# Tuning a minibinder against a DUF2378 family protein

The target is a DUF2378 family protein, possibly a single domain of it, from Deltaproteobacteria bacterium RBG_16_71_12.

Target sequence: MSGEPRIRAGYSKASLMAVARLGPRVQRAVHAALPDILDVVRNAGHGDWLPVDFNVRVVREVCKAAGPSALRDWHRRTVFDAVQGPLLQPLWSAVVNLFGLTPSMTLRRAPLGWELVYRDCGLLTVVPRGANEMQLRVEGACQAFLDDVDYVEWICGGVEAAVDLGGARGIVYANIDRPGRRLELEVRW

Its site is largely helical and hydrophobic, with leucines, a tryptophan and a phenylalanine bordered by arginines. The binder is a 66-residue, two-helix minibinder.

Starting binder: DRRLRRLLRLYRLVLRAIRRRAREVRRVRRSRGRRSSRRRRRRLERERDRDLDKAFKIIMEMIILL

Predicted starting complex, target first:
């Protein structure tokens, strides 16, 4: 039996701050639609676990205000820019200089990132496919991932950022297997 | 805050260790040629994966704190 699906509060805070990237009109619309959730997320400690629904509803309101086609690129750019910012960029540069990174190397660490962000939302694993292809699979996916195609689009943006950080440009094709309770992400670059 | 300060300290230590290791790896590549055993190659790959896991974990934790 799994517990209630959760997201790390720090990631929810980062998602809310990132709404500003979509402009003041979108930000005002999202903030006006979610006053109670904003208060809860702002007051939570960064390490707290919040219901995943709080993040799902933020993404849904962004979709209403900015359109569904904005969700993937919004998350993709947010993650990429966070890693390439002045605080983290020295560590990232050292890793690139020492090892040379590929999308396969960054994607193989996606399960580590998943477990820091989500709890009781399903288990993310890596299935190798080929030189320029990989599958990420969420087994036992929580109902929010099975029901909300817009949220899955947002998740795809984060995975595409991992490919960008590995030095290539790629795309994610999502498949939601509701009977199997599985999210399948085919990653190509 | 206390958690952030701890994480920044760990970040600096890992960054120094990775940079030192990068210099050591470059030196070894130039001096030893191509005669590596399969066992030595697997050890180097495990060390790389450990360093990558540490770096990625720190990056994700800092994104969460930012």
């Amino acid at each position: 039996m799994s517990g209630e699906p959760r997201i790390r509060a720090g990631y929810s805070k980062a998602s809310l701050m990132a709404v500003a990237r979509l402009g003041p009109r979108v930000q005002r619309a999202v903030h006006a639609a979610l006053p109670d959730i904003l208060d809860v997320v702002r007051n939570a400690g960064h390490g707290d676990w919040l219901p995943v629904d709080f993040n799902v509803r933020v993404v849904r309101e962004v979709c209403k205000a900015a359109g569904p086609s904005a969700l993937r690129d919004w998350h993709r750019r947010t993650v990429f820019d966070a890693v390439q910012g002045p605080l983290l960029q020295p560590l990232w540069s050292a890793v690139v200089n020492l090892f040379g990174l590929t999308p396969s190397m960054t994607l193989r660490r996606a399960p580590l990132g998943w477990e820091l962000v989500y709890r009781d939302c399903g288990l993310l694993t890596v299935v190798p496919r080929g030189a320029n292809e990989m599958q990420l699979r969420v087994e036992g996916a929580c109902q929010a991932f099975l029901d909300d195609v817009d949220y899955v689009e947002w998740i795809c943006g984060g995975v595409e950022a991992a490919v960008d950080l590995g030095g290539a440009r790629g795309i994610v094709y999502a498949n939601i297997d509701r009977p199997g309770r599985r999210l399948e992400l085919e990653v190509r670059w | 805050d206390r958690r952030l300060r701890r994480l920044l300290r760990l970040y600096r230590l890992v960054l120094r260790a990775i940079r030192r290791r990068a210099r050591e790896v470059r030196r070894v590549r130039r001096s030893r040629g191509r005669r590596s055993s399969r066992r030595r190659r697997r050890r180097l790959e495990r060390e790389r994966d450990r360093d990558l896991d540490k770096a990625f974990k720190i990056i994700m934790e800092m994104i969460i704190l930012l």

Each step makes substitutions in the current lead, the best binder so far. Every structure and binding effect described here is computed, not measured.

## Step 1: Arg12His and Leu66Met

Arg12, in helix 1, has no lasting target contact, while the terminal Leu66 rests on the target's Leu87. The modelled interface improves, making this the current lead. His12 also stays clear and Met66 keeps the same partner, so the contacts leave the gain unexplained.

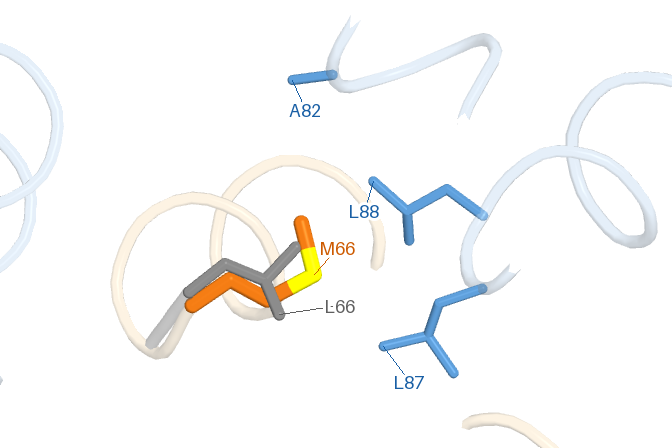
Leu66Met near the target's Leu87 and Leu88, with the old side chain gray, the new orange and target residues blue. In every panel, a dashed line is a polar contact in that particular model; the discussion ignores those that don't recur across predictions.

## Step 2: Asp49Asn and Phe56His

In helix 2, Asp49 forms a salt bridge with the target's Arg109, and Phe56 lies against its Trp92, Thr106 and Arg109. The modelled interface deteriorates, so both substitutions are dropped. Asn49 offers only a hydrogen bond, and the more polar His56 loses Thr106. Either could be responsible.

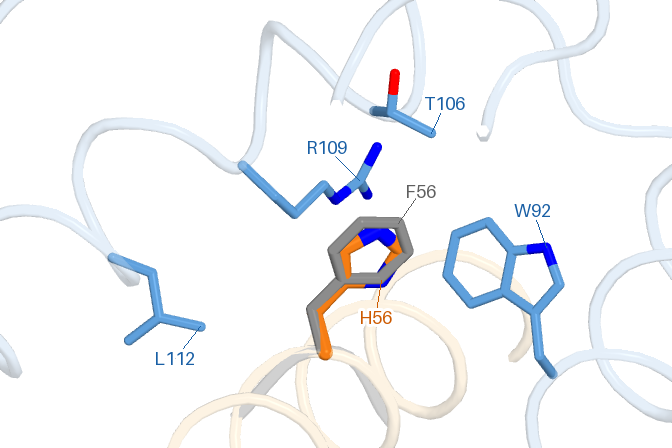
Phe56His beside the target's Trp92, Thr106 and Arg109.

## Step 3: Lys57Arg

Lys57, in helix 2, grazes the target's Leu116. The modelled interface is essentially unchanged, and lysine stays. Arg57 reaches the target's Leu112 and Leu116, but the binder's Asp53 loses Leu112, perhaps offsetting that.

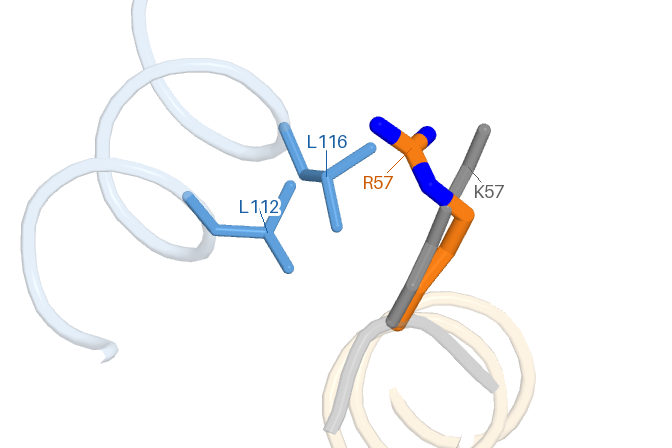
Lys57Arg with the target's Leu112 and Leu116.

## Step 4: Asp51Leu and Glu61Lys

These helix 2 residues touch the target's Phe99 and Leu116, respectively. The modelled interface holds level, and neither substitution is kept. Both replacements retain those partners, suggesting that charge matters little here.

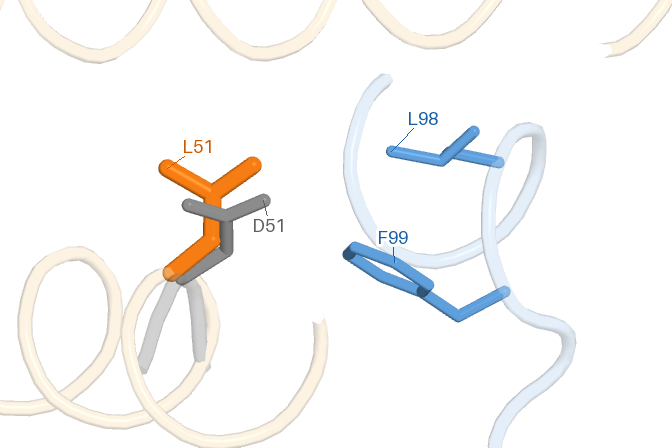
Asp51Leu near the target's Leu98 and Phe99.

## Step 5: Lys57Asp, Met60Phe and Ile64Met

Along helix 2, Lys57 brushes the target's Leu116, Met60 covers its Gly113 and Leu116, and Ile64 meets its Arg8, Gly10 and Leu116. This combination is discarded because the modelled interface deteriorates. Phe60 adds the target's Leu112 and Met64 its Tyr11 and Val117, while Asp57 remains marginal. However, the binder's Val25, Ala55 and Ile63 lose contacts, so added bulk may unseat the helices.

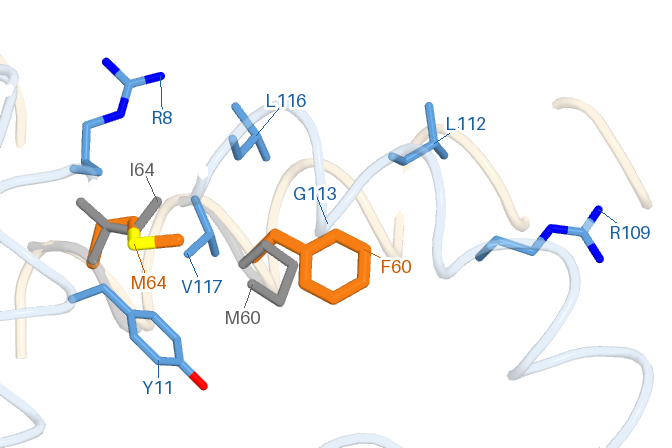
Ile64Met and Met60Phe by the target's Arg8, Tyr11, Gly113 and Leu116.

## Step 6: Phe56Ile

Phe56 sits against the target's Trp92, Thr106 and Arg109. With isoleucine, the modelled interface improves, giving a new current lead. Ile56 keeps Trp92 and Arg109, while the binder's Leu52 gains the target's Leu101 and Ile63 gains its Val83. A compact hydrophobic side chain may let helix 2 settle better, although helix 1 sheds some contacts.

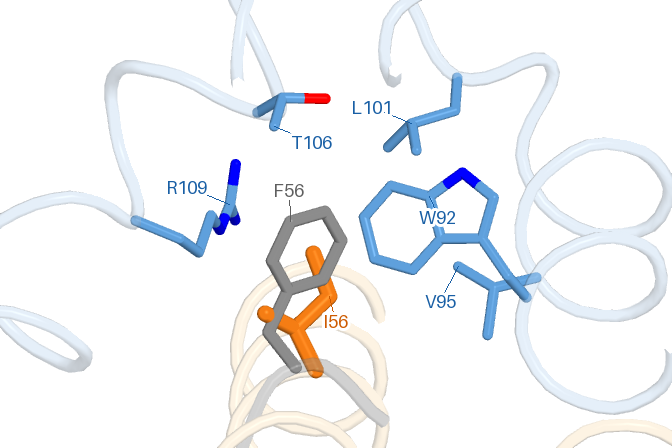
Phe56Ile among the target's Trp92, Leu101 and Arg109.

## Step 7: Ile56Tyr

Ile56 touches the target's Trp92 and Arg109. The modelled interface deteriorates sharply, and isoleucine is retained. Tyr56 keeps only Arg109, and the binder's Ile63 leaves the target's Val83. This spot probably suits neither a large ring nor a polar group, consistent with the phenylalanine and histidine results.

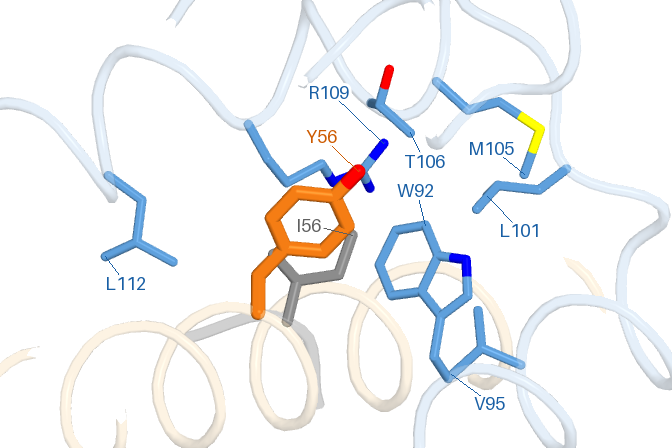
Ile56Tyr beside the target's Trp92 and Arg109.

## Step 8: Tyr11Asn and Arg48Met

The binder's Tyr11, in helix 1, leans on the target's Leu91. Arg48, in helix 2, touches the target's Phe99 and hydrogen-bonds to its backbone. A large deterioration of the modelled interface rules the pair out. Asn11 trades its packing for a hydrogen bond to the target's Leu87 backbone, while Met48 meets Leu98 and Phe99 without a hydrogen bond. Either lost interaction could matter.

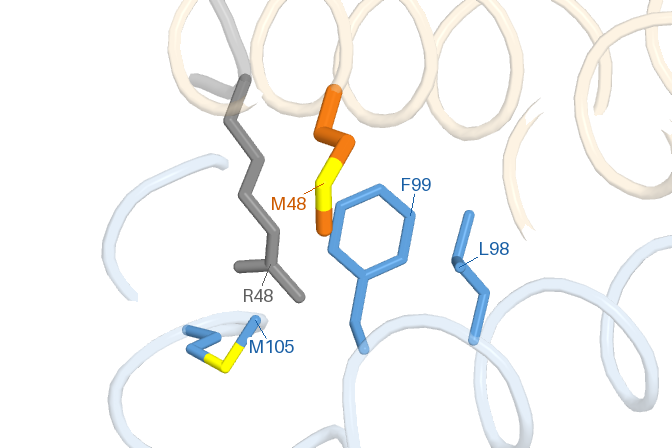
Arg48Met against the target's Leu98 and Phe99.

## Step 9: Leu65Ile

Near the end of helix 2, Leu65 makes a backbone hydrogen bond to the target's His46. The modelled interface deteriorates, so leucine remains. Ile65 lacks that bond and touches the target's Arg8 instead. Branching close to the backbone may shift the helix end.

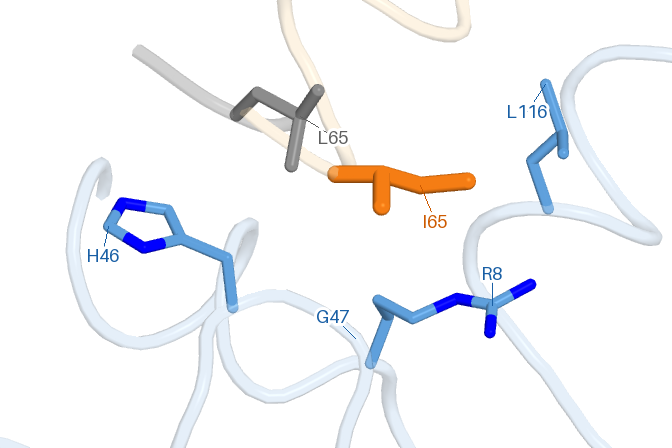
Leu65Ile near the target's Arg8 and His46.

## Step 10: Ala55Ile, Lys57Val and Ile64Leu

In helix 2, Ala55 scarcely reaches the target's Val95, Lys57 touches its Leu116, and Ile64 contacts its Arg8 and Leu116. Together the substitutions improve the modelled interface, and all enter the current lead. Ile55 meets the target's Phe99, Val57 moves to its Leu112, and Leu64 adds its Tyr11. Better hydrophobic coverage is a plausible reason, though no single substitution can be credited.

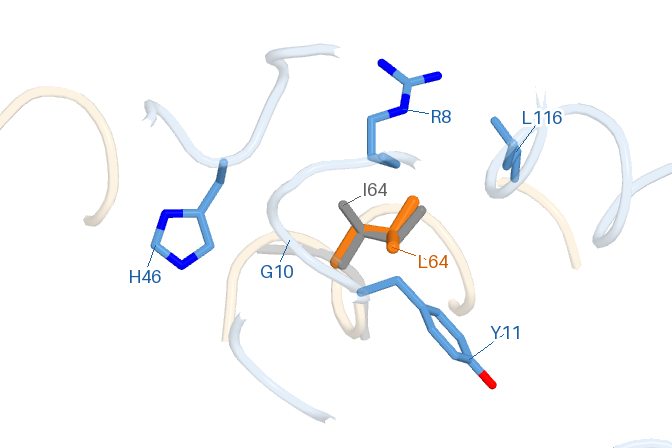
Ile64Leu with the target's Arg8, Tyr11 and Leu116.

## Step 11: Asp53Phe

Asp53, in helix 2, forms a salt bridge with the target's Arg109 and touches its Leu112. Here the modelled interface deteriorates markedly, and aspartate stays. Phe53 keeps Leu112 but loses Arg109, probably leaving that charged group short of a polar partner.

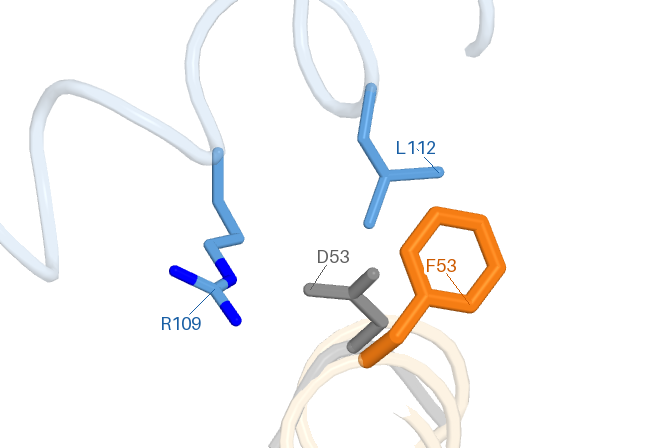
Asp53Phe beside the target's Arg109 and Leu112.

## Step 12: Arg16Leu and Arg19Leu

Neither helix 1 arginine consistently touches the target. Little changes in the modelled interface, so the current lead stands. The leucines also stay clear, which likely explains their neutrality.

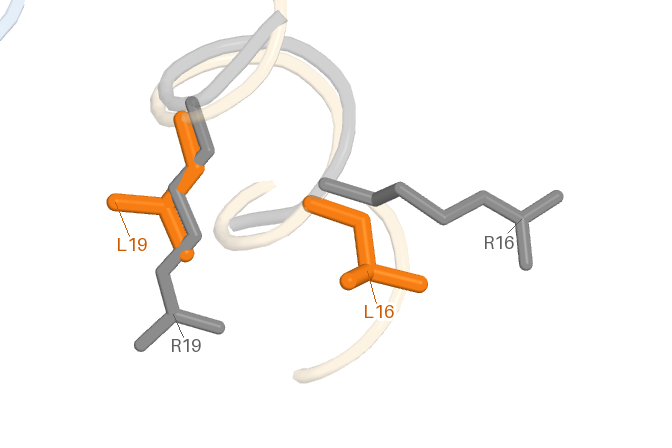
Arg16Leu and Arg19Leu, with no target residue near enough to draw.

## Step 13: Ile59Lys

Ile59, in helix 2, rests on the target's Trp92. The modelled interface deteriorates severely, and the substitution is rejected. Lys59 still touches Trp92 and hydrogen-bonds to the target's Leu88 backbone, but that probably cannot repay placing a charge among hydrophobic residues.

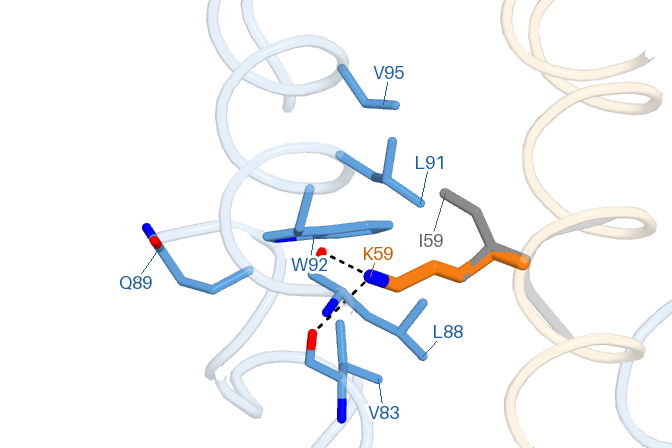
Ile59Lys among the target's Leu88, Leu91 and Trp92.

## Step 14: Asp53Thr and Ile63Met

Asp53 pairs with the target's Arg109 and touches its Leu112, while Ile63, further along helix 2, contacts its Leu88. The modelled interface stays about the same, and the pair is not adopted. Thr53 hydrogen-bonds to Arg109, and Met63 shifts to the target's Val83. A neutral polar residue may therefore suffice at 53, unless Met63 masks a loss.

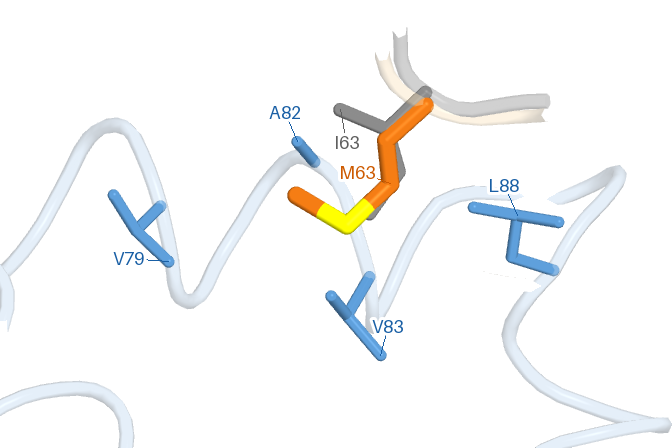
Ile63Met near the target's Val83 and Leu88.

## Step 15: Tyr11His and Leu15Ala

The binder's Tyr11 spans the target's Leu87 and Leu91, and Leu15, a helical turn later, also touches Leu91. Substituting both makes the modelled interface deteriorate greatly, so neither change survives. His11 keeps only Leu91, and Ala15 has no lasting contact. The smaller residues likely leave these leucines poorly covered.

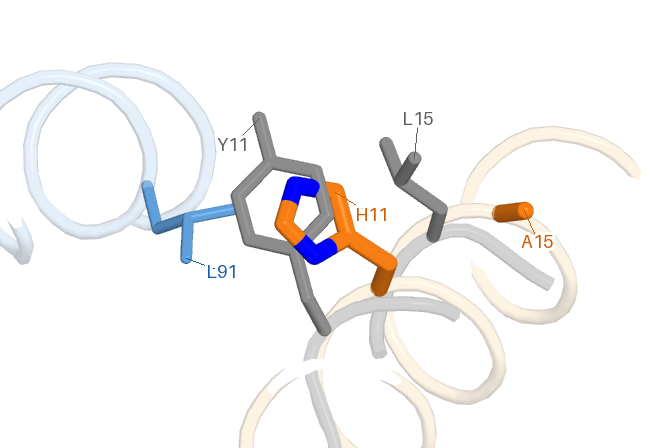
Tyr11His and Leu15Ala by the target's Leu91, with the old binder overlaid on the new pose.

## Step 16: Asp51Leu and Glu61Lys

Asp51 and Glu61 still touch the target's Phe99 and Leu116, respectively. As in step 4, the modelled interface is about unchanged, and the current lead stands. Leu51 and Lys61 keep those contacts, again suggesting tolerant positions.

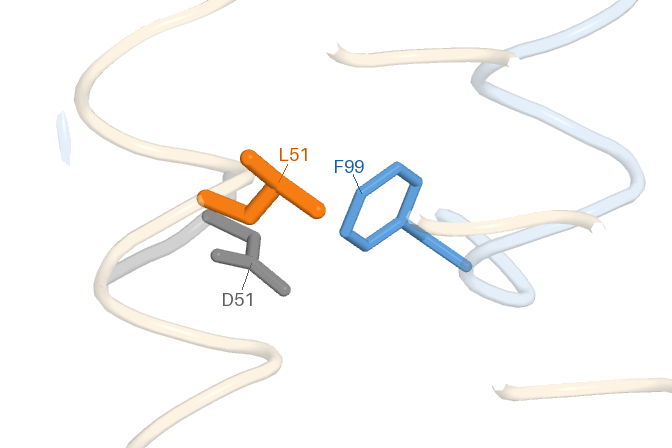
Asp51Leu next to the target's Phe99.

## The resulting design

The best design comes from step 10 and carries Arg12His, Ala55Ile, Phe56Ile, Lys57Val, Ile64Leu and Leu66Met. Its modelled interface is confidently predicted and greatly improved over the start.

Final binder: DRRLRRLLRLYHLVLRAIRRRAREVRRVRRSRGRRSSRRRRRRLERERDRDLDKIIVIIMEMILLM

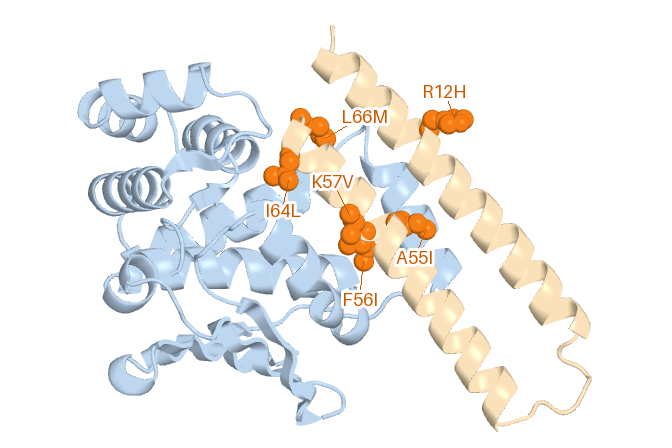
The final complex, with the target pale blue, the binder pale orange and side chains differing from the start as orange spheres.

## What this target wants

The predictions favor hydrophobic coverage from both binder helices. In helix 1, Tyr11 and Leu15 cover the target's Leu87 and Leu91 patch. In helix 2, compact Ile56 and nonpolar Ile59 sit by the target's Arg109 and Trp92, respectively, while Leu65 meets its His46. Ile55, Val57 and Leu64 are favored as a group.

The target's Arg109 appears to need polar partners, supplied by the binder's Asp49 and Asp53, with threonine possibly acceptable at 53. Binder positions 16, 19, 51 and 61 tolerate the paired changes tried.

In the binder, the predictions argue against aromatic rings at 56, phenylalanine at 53, lysine at 59 and isoleucine at 65. Shrinking Tyr11 also looks risky, though it was only tried alongside other substitutions. Extra contacts alone do not guarantee stronger predicted binding.